Nanobody recognition of a Pseudomonas VbhA antitoxin domain

A tryptophan stood out on the helical surface of the target, an antitoxin VbhA domain-containing protein from Pseudomonas, with nonpolar, acidic and basic side chains around it. The structures and binding changes described here were all computed, and none was measured in a laboratory.

Target sequence: MFDHRKQEKLAAWRKLATQAQMRLDPEEQYDELLTAADEMEEQGLITSAEWRQLVRDAGNVFTGDTRRTNG

Starting nanobody sequence: QVQLVESGGGMVQPGGSLRLSCAASGFTFDEHRMSWVRRAPGKGPEWVSTIGPLGDVTSYAESVEGRFTISRDNAKNTLYLQMNSLKPEDTALYYCAKVARGLGAHTYDYWGQGTQVTVSS

This is the structural model for those sequences.
Amino acid sequence: MFDHRKQEKLAAWRKLATQAQMRLDPEEQYDELLTAADEMEEQGLITSAEWRQLVRDAGNVFTGDTRRTNG
Amino acid sequence: QVQLVESGGGMVQPGGSLRLSCAASGFTFDEHRMSWVRRAPGKGPEWVSTIGPLGDVTSYAESVEGRFTISRDNAKNTLYLQMNSLKPEDTALYYCAKVARGLGAHTYDYWGQGTQVTVSS
């Protein structure tokens, strides 16, 4: 189903996507999420369909941009 | 072969509006972030706006926030920039830029020829 490297990379990606305490501005966070997803697809760890789901999920971080990380 | 062709520039008075278009070909358009970058006379490139691959995430330079709207039509492989409330400081050559995958948001691997926007009374 997955190998350990795929599972580890996806878990790290999800942690990055869901951390409310990220100090990066929202554009930097989105950039890091997409960069990591691109790398996983290029390495063959995820399919194009999985990549597209990660991109949609990264957008949810941005739709939550009204959250005040310092507030 | 990647091609990006900008259009829609022109001369307008302050407060006016323009819509820029960028026709894209030679790559899978909906797999890439796209940006608008501008270059004013005698100045280096200035990032204007970026849109995510699916069109749901957008970001803007502070100087254009609230006046410019980036959008994309992935079925037509076209990127847009709606520019409202134009100011003389918006005068520049506007480029459509393809964001390179895996290298960060401000690494552009292909650019169009640019379309000139001139805002003057």

In the starting model, that tryptophan, Trp51, touched the binder's Glu31, Pro53 and Arg101, one from each binding loop. The binder's Leu54 and Val57 covered an adjoining patch, while its Asp30, Arg33 and Arg101 formed salt bridges. Each variant was made from the best design so far.

Isoleucine in place of Arg33 and proline in place of Gly102 on the binder sent predicted binding far below that of the starting design. Arg33 had paired with target Asp31, and the Gly102 backbone had hydrogen-bonded to target Asp38. The variant could not be placed reliably, but isoleucine lacks a charge and proline an amide hydrogen, so both links were probably forfeited.

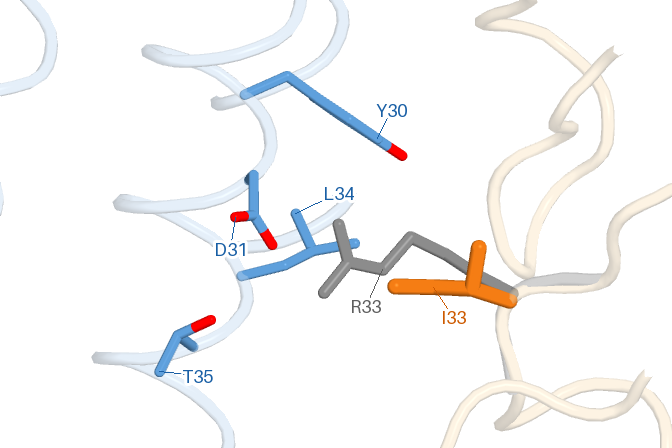
Isoleucine (orange) in place of Arg33 (gray), laid onto the earlier pose beside target Asp31 and Leu34 (blue). The close-ups each come from a single predicted structure, whose polar contacts are dashed; some don't hold up in repeat predictions, and the text doesn't count them.

Against the starting design, phenylalanine in place of Arg101, leucine in place of Gly102 and aspartate in place of Leu103 were predicted to make a much poorer binder. Arg101 had bridged to target Asp38 and Glu41, whereas Leu103 only grazed target Thr35. No dependable pose emerged, though removing a positive charge and adding a negative one plausibly suited this acidic helix badly.

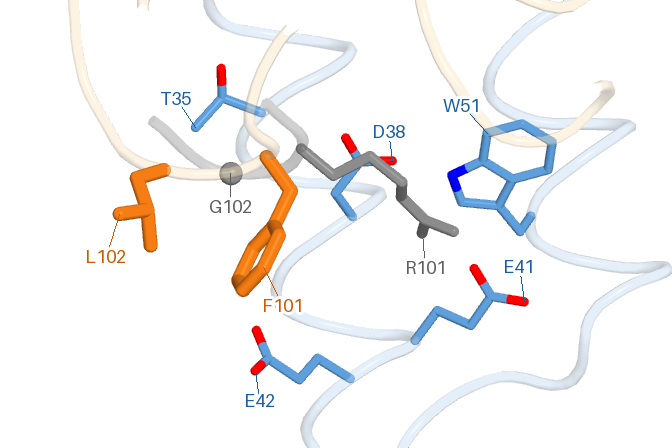
Phenylalanine and leucine in place of Arg101 and Gly102, near target Asp38, Glu41 and Trp51.

With proline in place of Gly52, serine in place of Thr58 and aspartate in place of Gly102, the modelled interface became far weaker. Gly52 had brushed target Tyr30, and Thr58 had no lasting contact. Aspartate at 102 may have repelled target Asp38, or proline may have distorted its loop; the geometry was too uncertain to tell.

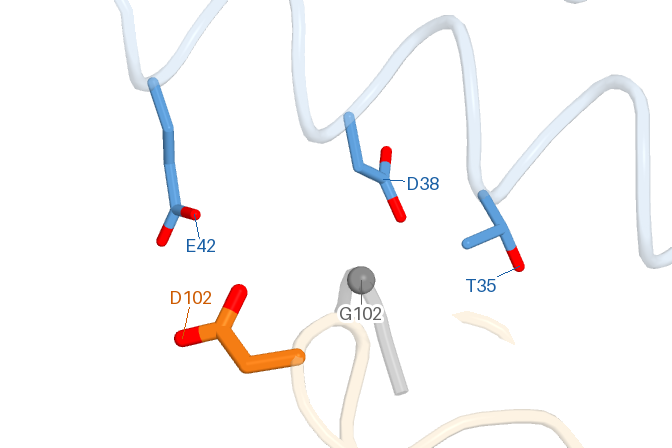
Aspartate in place of Gly102, laid onto the earlier pose near target Thr35, Asp38 and Glu42.

Phenylalanine in place of Leu54 and proline in place of Ala105 left predicted binding about level. The ring kept leucine's contacts with target Val55 and Arg56 and also reached Arg52, which gained a salt bridge to binder Glu31. Proline still touched target Asp31 but lost alanine's backbone hydrogen bond to it. Gains and losses may have cancelled, and neither substitution was kept.

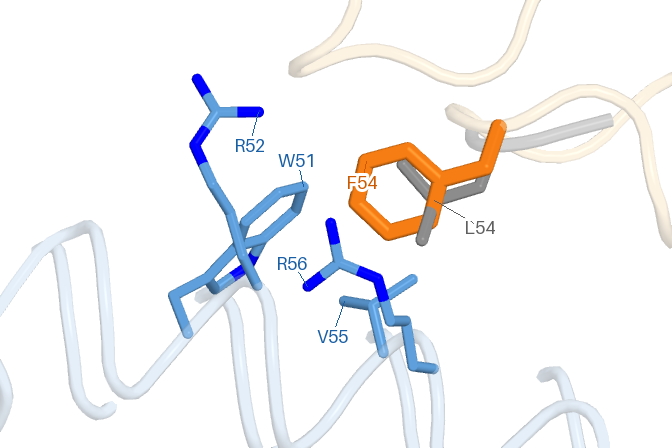
Phenylalanine in place of Leu54, beside target Arg52, Val55 and Arg56.

Compared with the starting design, tyrosine in place of Arg33, glycine in place of Val57 and lysine in place of Arg101 were expected to give a much poorer binder. Both arginines had made salt bridges, and Val57 had rested against target Tyr30, Gly59 and Phe62. Glycine offers no such packing, and lysine keeps arginine's charge without its broad hydrogen-bonding group. With no trustworthy pose, the loss could not be apportioned.

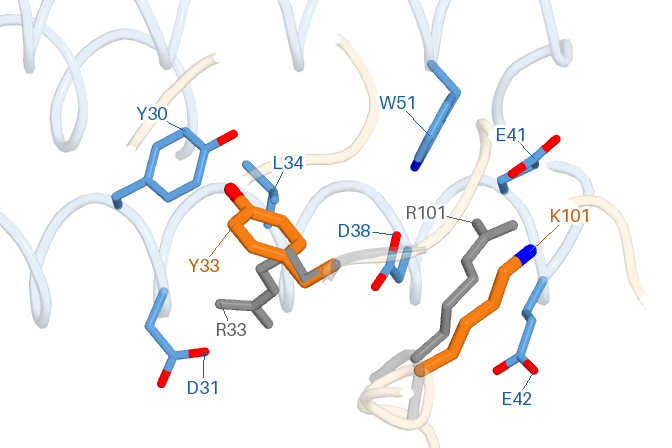
Tyrosine and lysine in place of Arg33 and Arg101, laid onto the earlier pose near target Asp31, Asp38 and Glu41.

With arginine in place of Asp56 and serine in place of Gly104, the computed interface became weaker. Both original residues had been marginal, Asp56 skimming target Tyr30, Arg56 and Gly59, and Gly104 skimming target Asp31 and Thr35. Repulsion between the new arginine and the target's Arg56 was possible, but the variant's placement remained unresolved.

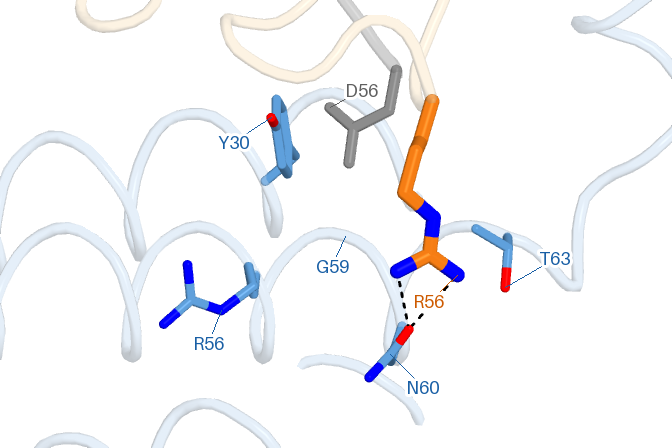
Arginine in place of binder Asp56, near target Tyr30, Arg56 and Gly59.

Glutamate in place of Asp56 and threonine in place of Val57 brought predicted binding down. Threonine resembles valine in shape but would bring a hydroxyl to the largely nonpolar patch at target Tyr30 and Phe62. That was only an inference, since no reliable pose was found and the longer acid could also have mattered.

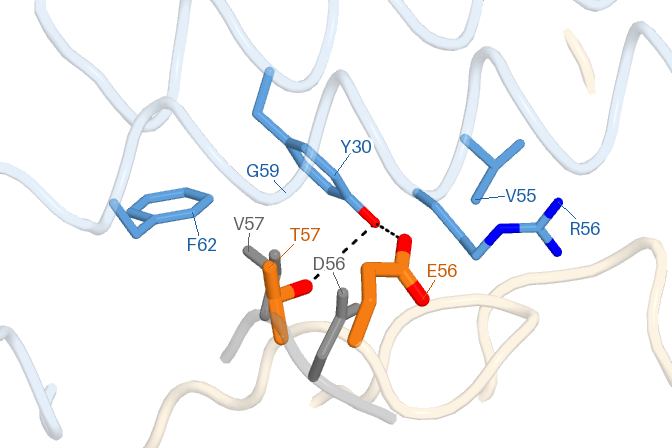
Glutamate and threonine in place of Asp56 and Val57, near target Tyr30, Arg56 and Phe62.

Against the starting design, phenylalanine in place of Leu54, asparagine in place of Asp56 and isoleucine in place of Val57 were predicted to leave binding essentially unchanged. Phenylalanine again reached target Arg52, isoleucine kept valine's partners, and asparagine made no persistent contact. Binder Glu31 gained links to target Ser48 and Arg52, yet these brought no clear benefit, and the starting design stayed.

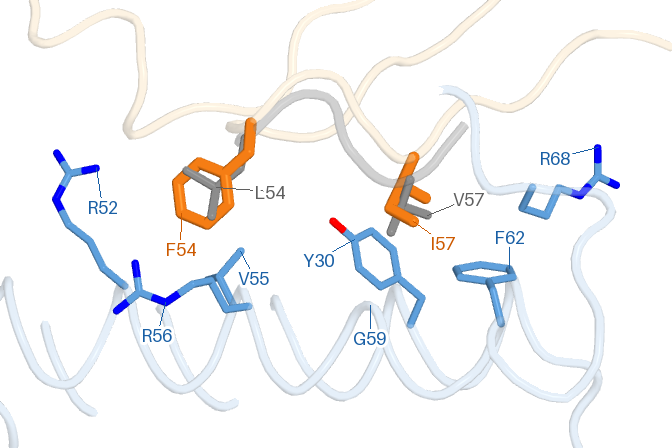
Phenylalanine and isoleucine in place of Leu54 and Val57, near target Tyr30, Arg52, Val55 and Phe62.

With tyrosine in place of Glu31, phenylalanine in place of Leu54 and isoleucine in place of Val57, the modelled interface became stronger. Tyr31 lay against target Trp51, as glutamate had, and hydrogen-bonded to target Ser48. Phe54 met target Trp51, Arg52 and Val55, and Ile57 held valine's patch, while binder Arg101 left Trp51. Comparison with the preceding variant pointed to tyrosine, although the two also differed at position 56. All three substitutions were carried forward.

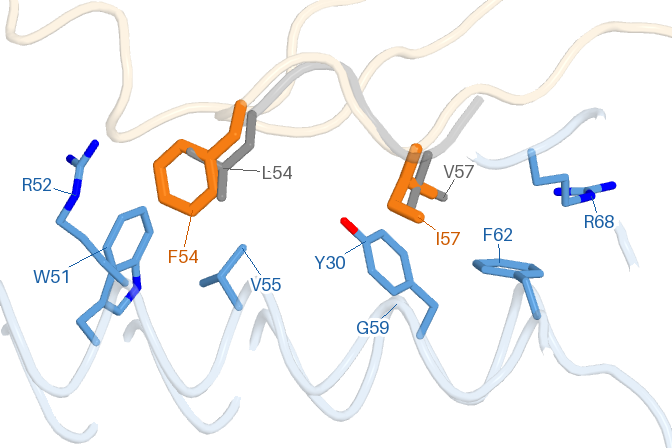
Isoleucine and phenylalanine in place of Val57 and Leu54, near target Tyr30, Trp51, Val55 and Phe62.

Leucine in place of Tyr31 and isoleucine in place of Arg33 took predicted binding far below that of the best design so far. The variant had no well-defined position on the target. Neither nonpolar side chain could reproduce the hydrogen bond to target Ser48 or the salt bridge to target Asp31, which probably contributed.

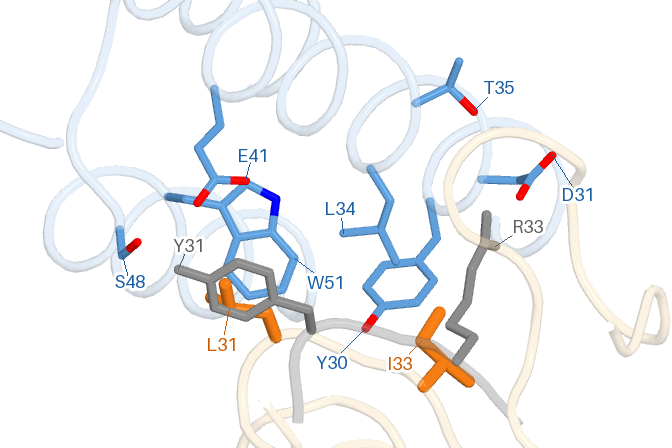
Leucine and isoleucine in place of Tyr31 and Arg33, near target Asp31, Ser48 and Trp51.

Against the best design so far, leucine in place of Asp30, leucine in place of Phe54 and isoleucine in place of Val99 were predicted to make a better binder. Leu30 exchanged a salt bridge with target Arg52 for packing against that residue and Trp51. The restored Leu54 lay on target Val55 and Arg56, and position 99 still had no regular partner. Covering the tryptophan may have been worth more than an ion pair, though no substitution was tested alone. All three were kept.

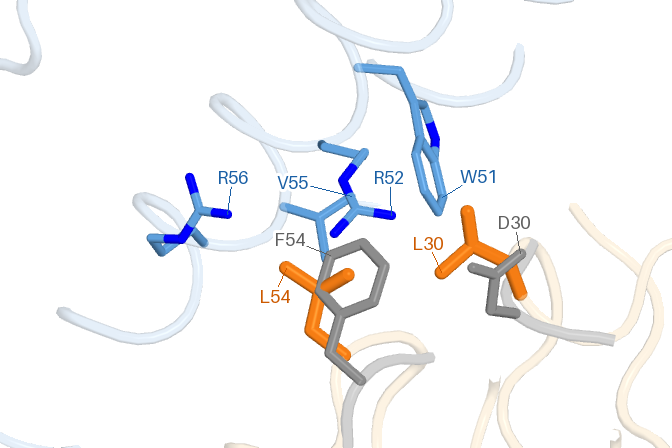
Leucines in place of Asp30 and Phe54, beside target Trp51, Arg52, Val55 and Arg56.

With glutamate in place of both Thr28 and Tyr31, and asparagine in place of Asp56, the computed interface became much weaker. Tyr31 had by now been hydrogen-bonding to target Glu41 as well as Ser48. Glutamate there still touched target Trp51 but set a like charge near Glu41, a probable penalty, and binder Leu30 slipped off the tryptophan. Position 28 remained out of contact. New backbone bonds from binder Gly55 and Asn56 to target Asn70 did not compensate.

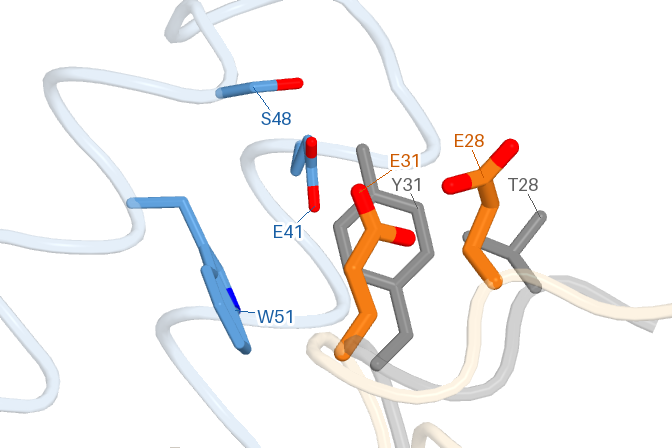
Glutamates in place of Thr28 and Tyr31, with target Glu41, Ser48 and Trp51.

Glutamate in place of Thr28 and proline in place of Ala100 raised predicted binding, and both were retained. Neither position touched the target consistently before or after, so direct contacts did not explain the gain. Elsewhere, the backbones of binder Gly55 and Asp56 bonded to target Asn70, although similar bonds had appeared in the preceding variant. Proline may have stiffened the third binding loop in a useful shape.

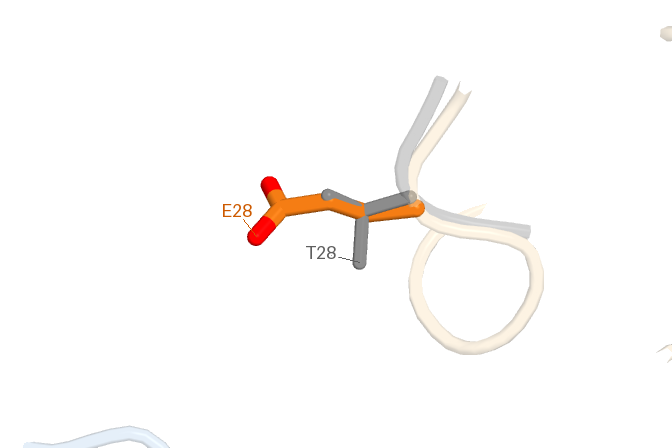
Glutamate in place of Thr28, with no target residue near enough to draw.

Relative to the best design so far, lysine in place of Arg33 and tyrosine in place of Asp56 were expected to give a far poorer binder. No convincing pose was obtained. Lysine may have paired less well than arginine with target Asp31, or the bulky tyrosine may have disturbed the backbone bond between position 56 and target Asn70.

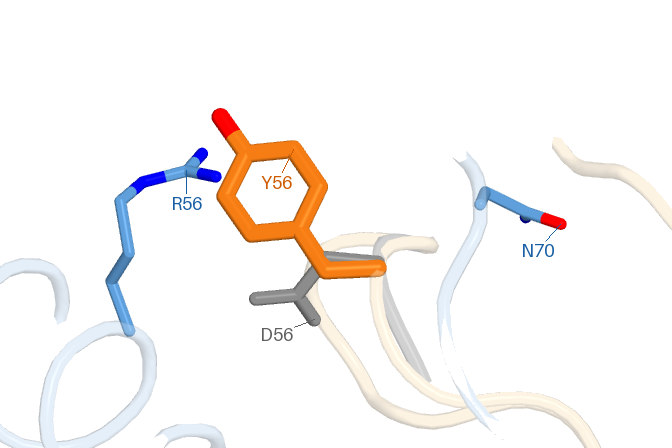
Tyrosine in place of binder Asp56, laid onto the earlier pose near target Arg56 and Asn70.

With isoleucine in place of Tyr31, glutamate in place of Thr58 and histidine in place of Arg101, the modelled interface became far weaker. Its arrangement was uncertain, but isoleucine lacks tyrosine's hydroxyl for target Glu41 and Ser48, and the shorter, mostly neutral histidine was unlikely to sustain the bridges to target Asp38 and Glu41. Thr58 had made backbone hydrogen bonds with target Arg68, so its replacement was harder to judge.

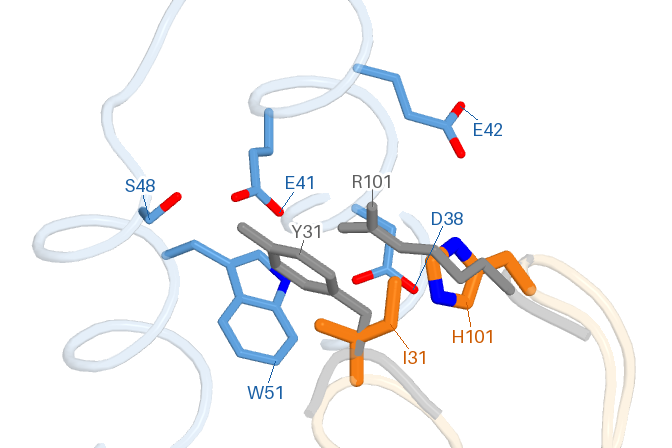
Isoleucine and histidine in place of Tyr31 and Arg101, near target Asp38, Glu41, Ser48 and Trp51.

Valine in place of Leu30, threonine in place of Arg33 and arginine in place of Ser59 lowered predicted binding. The shorter valine scarcely reached target Trp51 and Arg52, and threonine lost the bridge to target Asp31. Arg59 took over that bridge and touched target Glu27, whereas serine had rested on target Arg68. Backbone bonds shifted from target Asn70 to Thr69 and Arg67, and binder Tyr31 lost its bond to target Ser48. Supplying the charge from elsewhere apparently did not offset these losses.

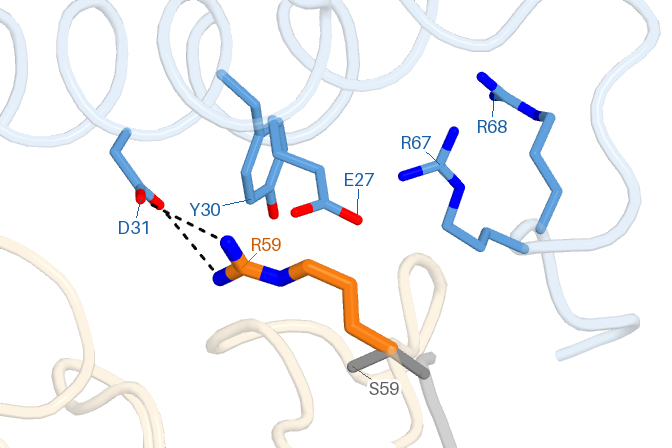
Arginine in place of Ser59, near target Glu27, Asp31 and Arg68.

Against the best design so far, aspartate in place of Leu30, tyrosine in place of His32 and glycine in place of Asp56 were predicted to make a much poorer binder. Aspartate recovered the bridge to target Arg52 but gave up leucine's packing, while position 32 made no sustained contact either way. Backbone pairing with target Asn70 and Arg68 was lost, perhaps because glycine loosened the second binding loop.

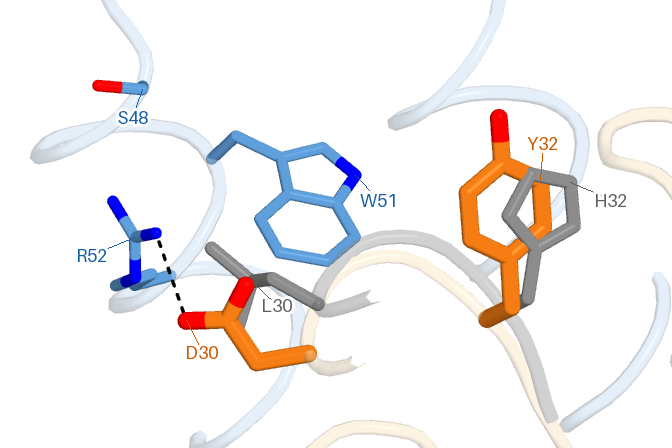
Aspartate and tyrosine in place of Leu30 and His32, with target Ser48, Trp51 and Arg52.

The best design overall carried Glu28, Leu30, Tyr31, Ile57, Ile99 and Pro100. It was predicted to bind far better than the starting nanobody, with moderate confidence in the modelled interface.

Final sequence: QVQLVESGGGMVQPGGSLRLSCAASGFEFLYHRMSWVRRAPGKGPEWVSTIGPLGDITSYAESVEGRFTISRDNAKNTLYLQMNSLKPEDTALYYCAKIPRGLGAHTYDYWGQGTQVTVSS

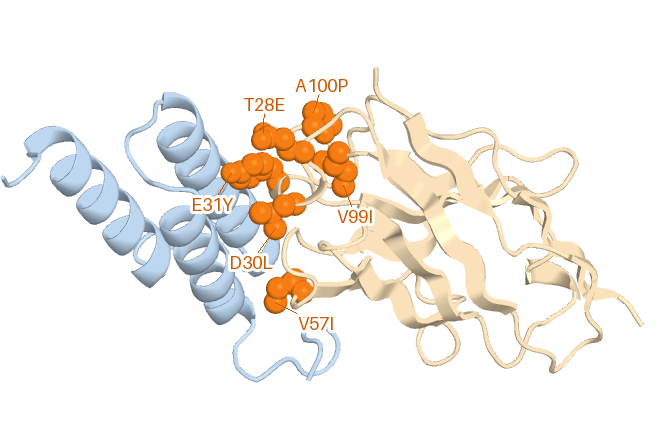
The final complex, with the target pale blue, the binder pale orange and side chains that differ from the start as orange spheres.

The predictions favored a binder that surrounded target Trp51 with leucine at 30, proline at 53 and tyrosine at 31, whose hydroxyl could also reach target Glu41 and Ser48. They favored nonpolar side chains on the adjoining patch: leucine or phenylalanine at 54 against target Val55, and isoleucine or valine at 57 against target Tyr30 and Phe62. The acidic helix was best met by arginines, at 33 for target Asp31 and at 101 for target Asp38 and Glu41. At the edge, binder positions 55, 56 and 58 made backbone bonds with target Asn70 and Arg68, and framework Glu65 paired with target Arg67.

Substitutions always came in groups, so the cautions rested on patterns. Every variant that replaced binder Arg33, Arg101, Gly102 or the acquired Tyr31 was predicted to bind less well, even when lysine preserved a charge. The predictions favored keeping those residues, and avoiding an acid beside target Glu41, a shorter or charged side chain at binder position 30, and glycine or a polar residue at 57.